# A nanobody against a 2Fe-2S ferredoxin-type protein

The starting design is a nanobody modelled against an acidic, largely helical patch of a 2Fe-2S ferredoxin-type domain-containing protein from Paenibacillus.

Target sequence: MNPFRKLFGKKKPAAEAVETMERSAPGEATMLLKGRTIEKTVVPEPGKTILQHAKDHEIDWQHMCRRGTCARCRCQVIEGAELLEEPTEAELRRLDPEEFDEGFRLGCQAVVKEQGKIVARNKTYF

Starting design: EVQLLESGGGLVQPGGSLRLSCAASGFAVDKHSMYWVRQAPGKGPEWVSTILSKNGRTYYADSVKGRFTISRDNSKNTLYLQMNSLRAEDTAVYYCAKGSYRGGRYGRDYRGQGTLVTVSS

Structure prediction before any mutation:
Amino acid sequence: MNPFRKLFGKKKPAAEAVETMERSAPGEATMLLKGRTIEKTVVPEPGKTILQHAKDHEIDWQHMCRRGTCARCRCQVIEGAELLEEPTEAELRRLDPEEFDEGFRLGCQAVVKEQGKIVARNKTYF
Amino acid sequence: EVQLLESGGGLVQPGGSLRLSCAASGFAVDKHSMYWVRQAPGKGPEWVSTILSKNGRTYYADSVKGRFTISRDNSKNTLYLQMNSLRAEDTAVYYCAKGSYRGGRYGRDYRGQGTLVTVSS
């Protein structure tokens, strides 16, 4: 049932090592976004792009067009790429295919599909 | 040093099939991401399909999804595009291309001279 829950209660010293909850992996819906100078961990919201999360939380993520044509929002997805929707046609047209092999996406195009742990860094060409 | 030679184009009726080949030299097709683009008369280049090197995933433009299949044969160092259910709007010169780490927005990728596909009744 909730074995690690035997600890009370409000989660004491040992229980705190658990603070991340019912089951580490599935319950940890976190997205660490690394902008130019600001890094924040936010809650990933399915249906929103990585750029939308960065803007909503005032992370200094570079962007310009939001259509996937300028690539200023380019980012490297370090962890959790499988939790994002597949690359859009705009991304596939704009980024070199070997960039996808290295985890690159366009932040304005990369939509969160599922909750889970994601780490991404804004990494423009400039 | 890197060379790509496309072949397999031709005249075909709507609904027909063709398989394009792209023979590569100077690099191994399984060690680099590769893709197809096409250019219809009077139009700019259009991305068609990509195969990624690390995980082998394939992607397709919406206009060809379900009809075209990208693949490669490492023993022949060749990339393929199987085209089924061809339509008049698929008429174009088709080019294969090798990805690069710095391709960016205008694809300074290596590509061949192309092979013409004409779909006409």

All structures and binding effects here are predicted by computation, not measured at the bench. Numbering runs sequentially along each chain rather than following an antibody scheme.

The binder's Ser33, Tyr35, Thr50 and Leu52 surround target Pro97, while framework Trp47 lies against target Glu89, Leu92 and Arg93. CDR2 meets the target's Glu86, Asp101 and Glu102, and CDR3 reaches its Arg94, Asp96 and Glu98. Each binder mutant is built from and compared with the working design, the best so far.

## CDR2 and the neighbouring loops

What happens with Lys54 to Asp in CDR2 and Ser100 to Tyr in CDR3?

Result: Predicted binding is greatly reduced, with no reliable pose. Lys54 normally contacts target Asp101 and pairs with Glu102, so an acid here probably meets repulsion. Tyrosine may also disturb Ser100's backbone hydrogen bond to target Asp96.

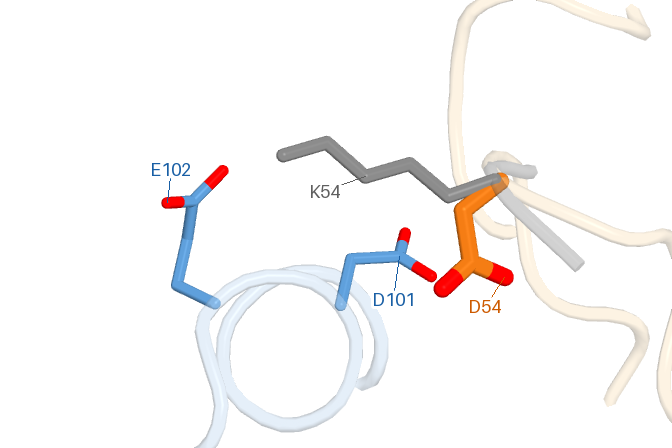
Lys54 to Asp overlaid on the earlier pose, with the old side chain gray, the new orange, and target Asp101 and Glu102 blue. In every panel, a dashed line is a polar contact in that particular model; a bond that most other predictions lack is treated as absent in the text.

How do Ser53 to Asn and Arg57 to His, both in CDR2, fare?

Result: Predicted binding is essentially unchanged, and neither is kept. Ser53's hydrogen bonds to target Asp101 and Arg57's salt bridge to target Glu86 fade to glancing contacts. The contacts do not explain why this costs so little.

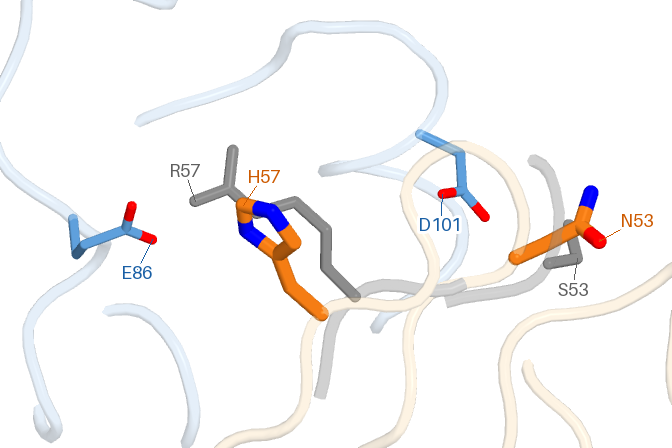
Ser53 to Asn and Arg57 to His, with target Glu86 and Asp101.

What follows from Tyr35 to Leu in CDR1 with Arg57 to Thr?

Result: The mutant is expected to be a much weaker binder and cannot be placed reliably. Leucine may fail to replace the ring resting on target Pro97, though threonine also removes the charge facing target Glu86.

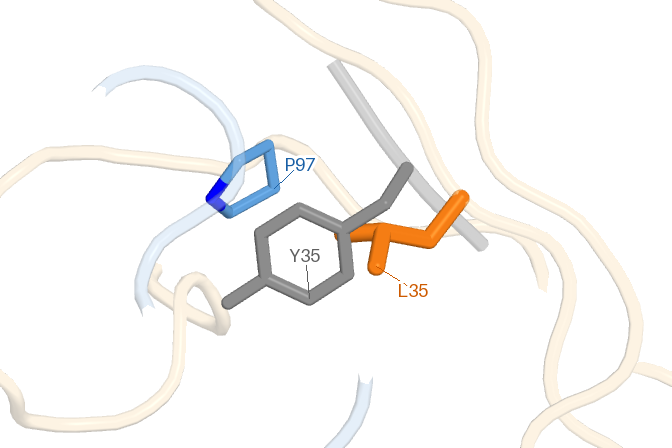
Tyr35 to Leu beside target Pro97.

What about Gly99 to Lys and Tyr101 to Arg in CDR3?

Result: The pair is predicted to destabilize the complex severely, leaving its geometry uncertain. Gly99 skims target Asp96, Pro97 and Glu98, and Tyr101 leans on that glutamate. Despite the complementary charge, lysine may not fit.

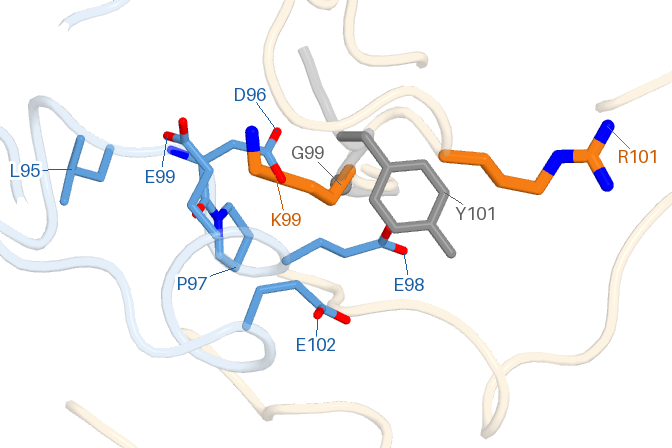
Gly99 to Lys and Tyr101 to Arg, overlaid near target Asp96, Pro97 and Glu98.

How does CDR2 respond to Leu52 to Lys with Lys54 to Ser?

Result: Predicted binding falls sharply, and no convincing complex forms. Leu52 covers target Pro97 and Phe100, a nonpolar surface likely to disfavor charge, while serine cannot keep the salt bridge to target Glu102.

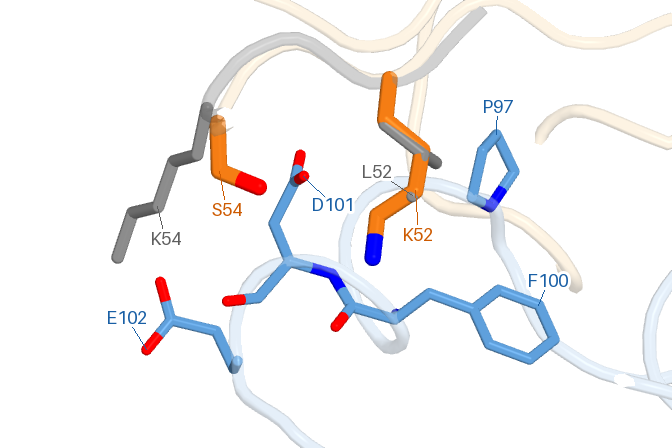
Leu52 to Lys and Lys54 to Ser, overlaid near target Pro97, Phe100, Asp101 and Glu102.

What does Tyr59 to Trp do on its own in CDR2?

Result: It is predicted to be very harmful, with no dependable pose. Tyrosine hydrogen-bonds to target Glu86 and nestles against Pro87 and Leu92. Tryptophan lacks the hydroxyl and may be too large.

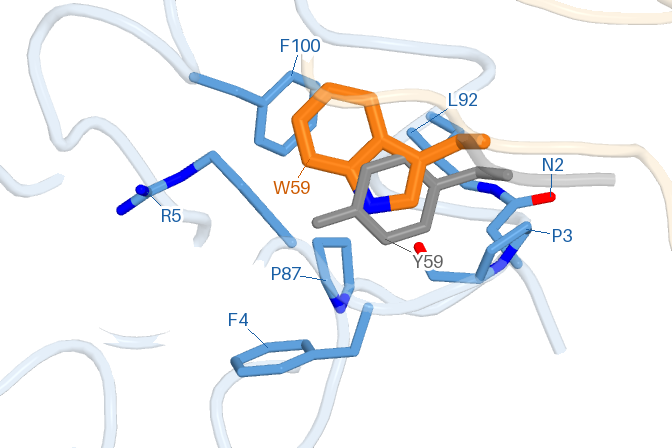
Tyr59 to Trp, with target residues including Pro87, Leu92 and Phe100.

## CDR1 and the flanking contacts

What comes of His32 to Tyr and Ser33 to Ala in CDR1?

Result: Together they are predicted to impair binding severely, leaving the placement unclear. His32 hydrogen-bonds to target Glu98 and Ser33 to target Asp101. Disturbing either could matter, but the pair cannot separate them.

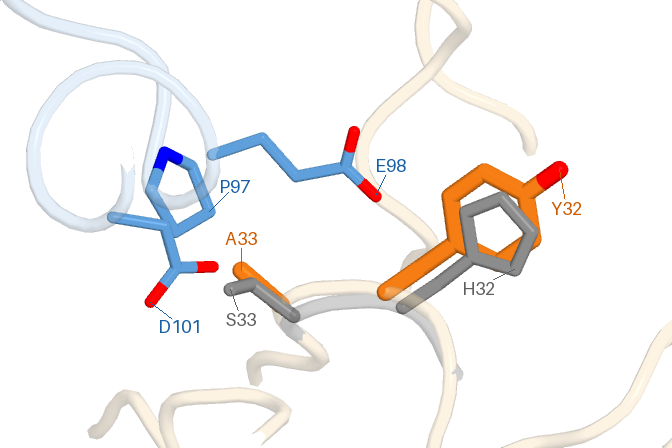
His32 to Tyr and Ser33 to Ala, overlaid near target Pro97, Glu98 and Asp101.

What if Leu52 to Lys accompanies Gly99 to Pro?

Result: A far weaker binder is expected, without a settled pose. Lysine again replaces a nonpolar contact with target Pro97 and Phe100, and proline may distort the base of CDR3.

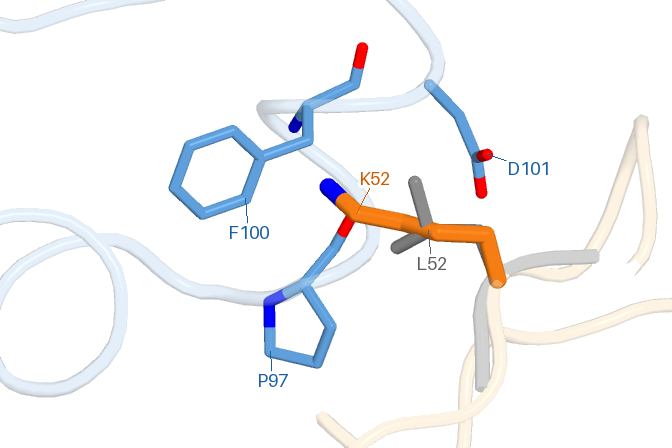
Leu52 to Lys, overlaid near target Pro97, Phe100 and Asp101.

How does Tyr59 to Lys fare with Gly104 to Asp in CDR3?

Result: Predicted binding is much reduced, and the arrangement is unresolved. Lysine removes the ring lying on target Pro87 and Leu92. Aspartate adds negative charge near target Asp96 and Glu99, which may repel it.

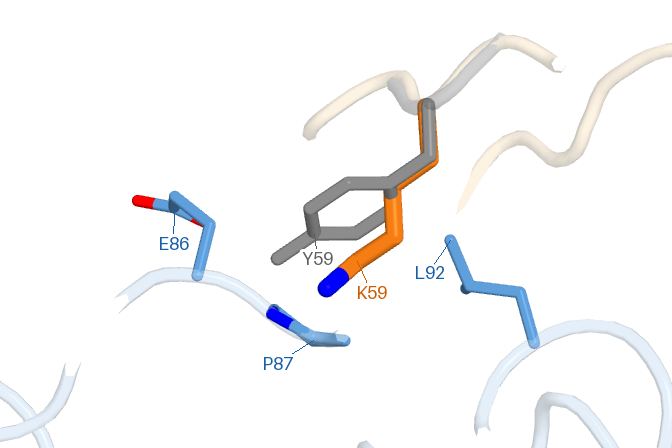
Tyr59 to Lys, overlaid near target Glu86, Pro87 and Leu92.

What is the effect of His32 to Tyr with Ser53 to Gly?

Result: The pair is predicted to be highly harmful, giving no trustworthy pose. The original side chains hydrogen-bond to target Glu98 and Asp101. Both Tyr32 mutants fare badly, which casts suspicion on that mutation without isolating it.

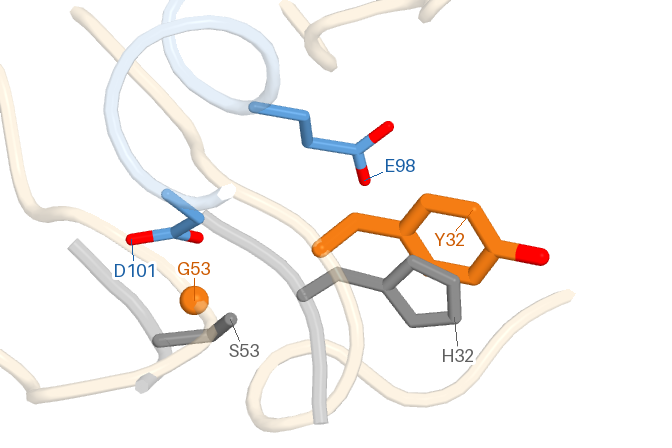
His32 to Tyr and Ser53 to Gly, with target Glu98 and Asp101.

What happens with Ser53 to Arg and Tyr101 to Gly?

Result: The mutant is expected to be a stronger binder and becomes the working design. Arg53 forms salt bridges with target Glu98, Asp101 and Glu102, where serine reaches only Asp101. Gly101 trades the ring contact on target Glu98 for a backbone hydrogen bond to Asp96, while binder Arg105 stops resting on target Arg94. Charge pairing and loop flexibility may both contribute.

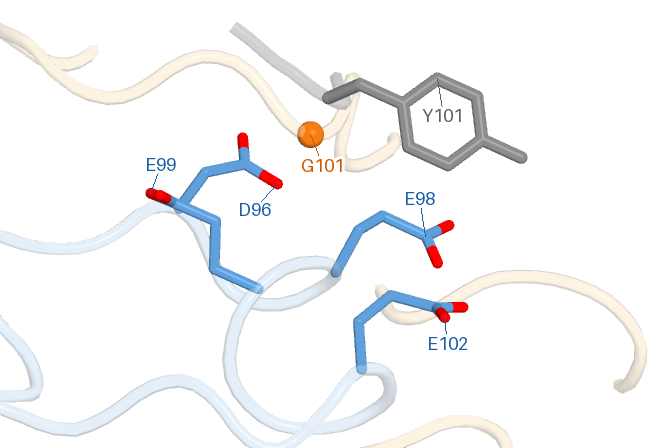
Tyr101 to Gly, with target Asp96, Glu98, Glu99 and Glu102.

What about Ser33 to Phe with Tyr106 to Thr in CDR3?

Result: They are predicted to destabilize the complex greatly, and no clear pose emerges. Ser33 fits closely against target Pro97, Glu98 and Asp101, whereas Tyr106 only grazes target Leu95. Crowding by phenylalanine seems the likelier cause.

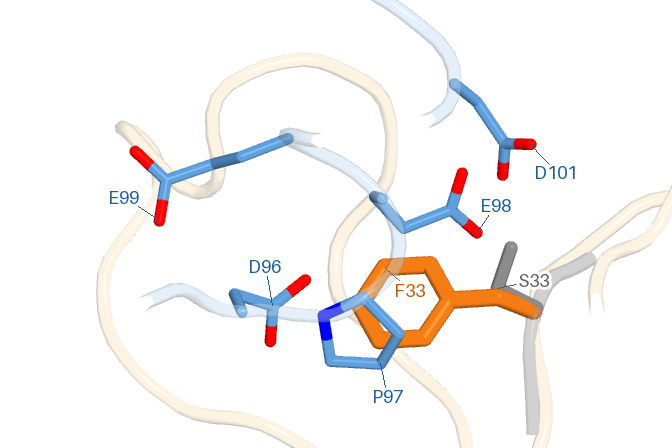
Ser33 to Phe, overlaid near target Pro97, Glu98 and Asp101.

## CDR3 and the surrounding interface

How do Arg57 to Ala and Arg102 to Pro, in CDR2 and CDR3, fare?

Result: The pair is predicted to be about harmless, and the working design stays. The salt bridge to target Glu86 disappears, while Pro102 settles against target Glu99, which arginine only brushes. The effects may cancel, or both may be small.

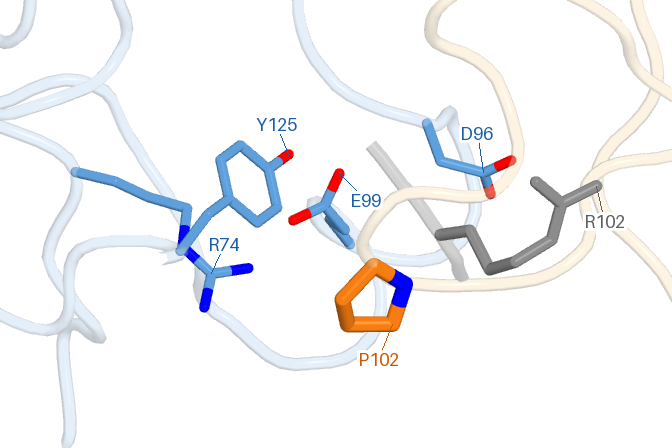
Arg102 to Pro, with target Arg74, Asp96, Glu99 and Tyr125.

What does Gly104 to Pro do alone?

Result: It is predicted to improve binding and is carried forward. Glycine's faint contact with target Arg94 becomes firm packing, plausibly because proline adds surface and steadies the loop.

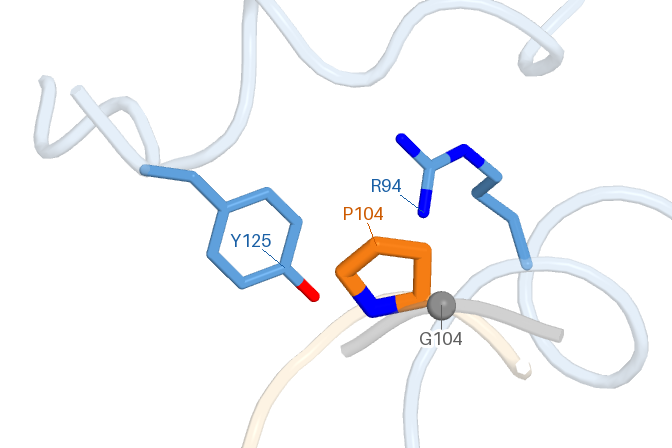
Gly104 to Pro, with target Arg94 and Tyr125.

What follows from Gly99 to Tyr and Arg102 to Asn?

Result: Predicted binding drops steeply, with no credible pose. Arg102 hardly engages target Asp96, while Gly99 lies beside target Asp96, Pro97 and Glu98. Lysine, proline and tyrosine at binder position 99 all accompany large losses, suggesting limited room, though none is tested alone.

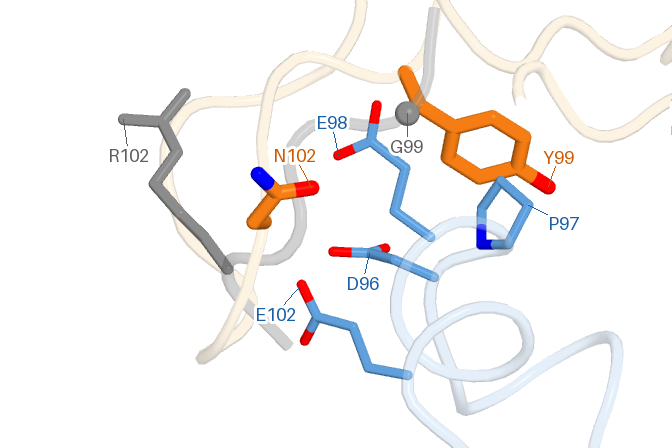
Gly99 to Tyr and Arg102 to Asn, with target Asp96, Pro97, Glu98 and Glu102.

What does Arg57 to Pro do alone?

Result: It is predicted to impair binding and is dropped. The salt bridge to target Glu86 goes, and binder Lys54 loses its packing and backbone hydrogen bond to target Asp101, although binder Thr50 gains contact with target Pro97. Since mutants with histidine or alanine here tolerate losing the bridge, proline probably also distorts CDR2.

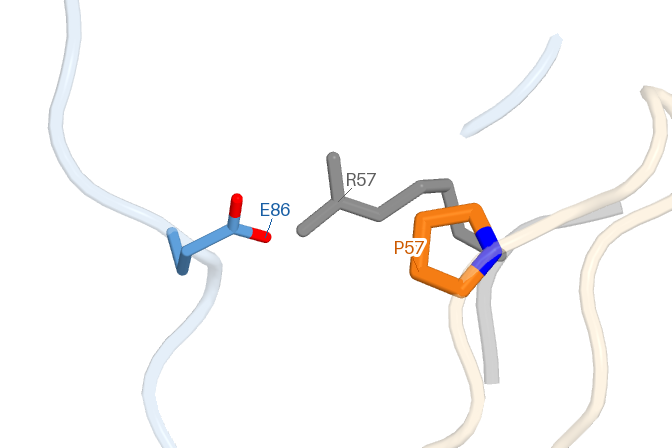
Arg57 to Pro, with target Glu86.

What comes of Ser33 to Gly with Pro104 to Gly?

Result: The pair is predicted to stabilize the complex, and both are kept. Gly33 gives up serine's hydrogen bonds and only skims target Pro97, Glu98 and Asp101. The restored Gly104 swaps packing on target Arg94 for a backbone-to-backbone hydrogen bond. Binder Thr50 now meets target Pro97, and binder Gly103's backbone bonds to target Tyr125. Added flexibility may let the loops settle better.

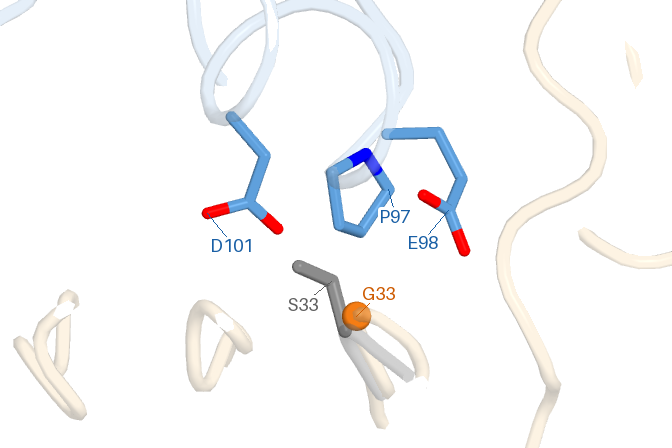
Ser33 to Gly, with target Pro97, Glu98 and Asp101.

## The whole interface

The best design carries Ser33 to Gly, Ser53 to Arg and Tyr101 to Gly, and is expected to be a much stronger binder than the start.

Final design: EVQLLESGGGLVQPGGSLRLSCAASGFAVDKHGMYWVRQAPGKGPEWVSTILRKNGRTYYADSVKGRFTISRDNSKNTLYLQMNSLRAEDTAVYYCAKGSGRGGRYGRDYRGQGTLVTVSS

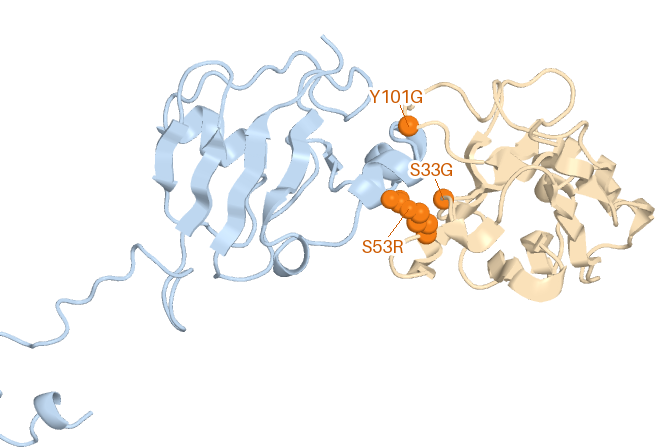
The final complex, with the target pale blue, the binder pale orange, and side chains differing from the start as orange spheres.

The predictions favor a nonpolar core, with binder Tyr35, Thr50 and Leu52 around target Pro97 and the aromatic Trp47 and Tyr59 against target Leu92. The surrounding acids suit positive or hydrogen-bonding side chains: binder Arg53 and Lys54 at target Asp101 and Glu102, His32 at target Glu98, and Tyr59 and the more dispensable Arg57 at target Glu86.

They also favor small residues where the binder's backbone approaches closely. Glycine suits binder positions 33, 99 and 101, and CDR3 uses backbone hydrogen bonds to hold target Arg94, Asp96, Glu99 and Tyr125. Binder position 104 accommodates glycine or proline.

The clearest binder residues to avoid are tryptophan at 59 and proline at 57. Paired mutations also argue, less directly, against lysine at 52, acids at 54 or 104, tyrosine at 32, leucine at 35, and bulk at 33 or 99. Even on this acidic patch, added positive charge appears helpful in the predictions only where it has room and can reach a carboxylate.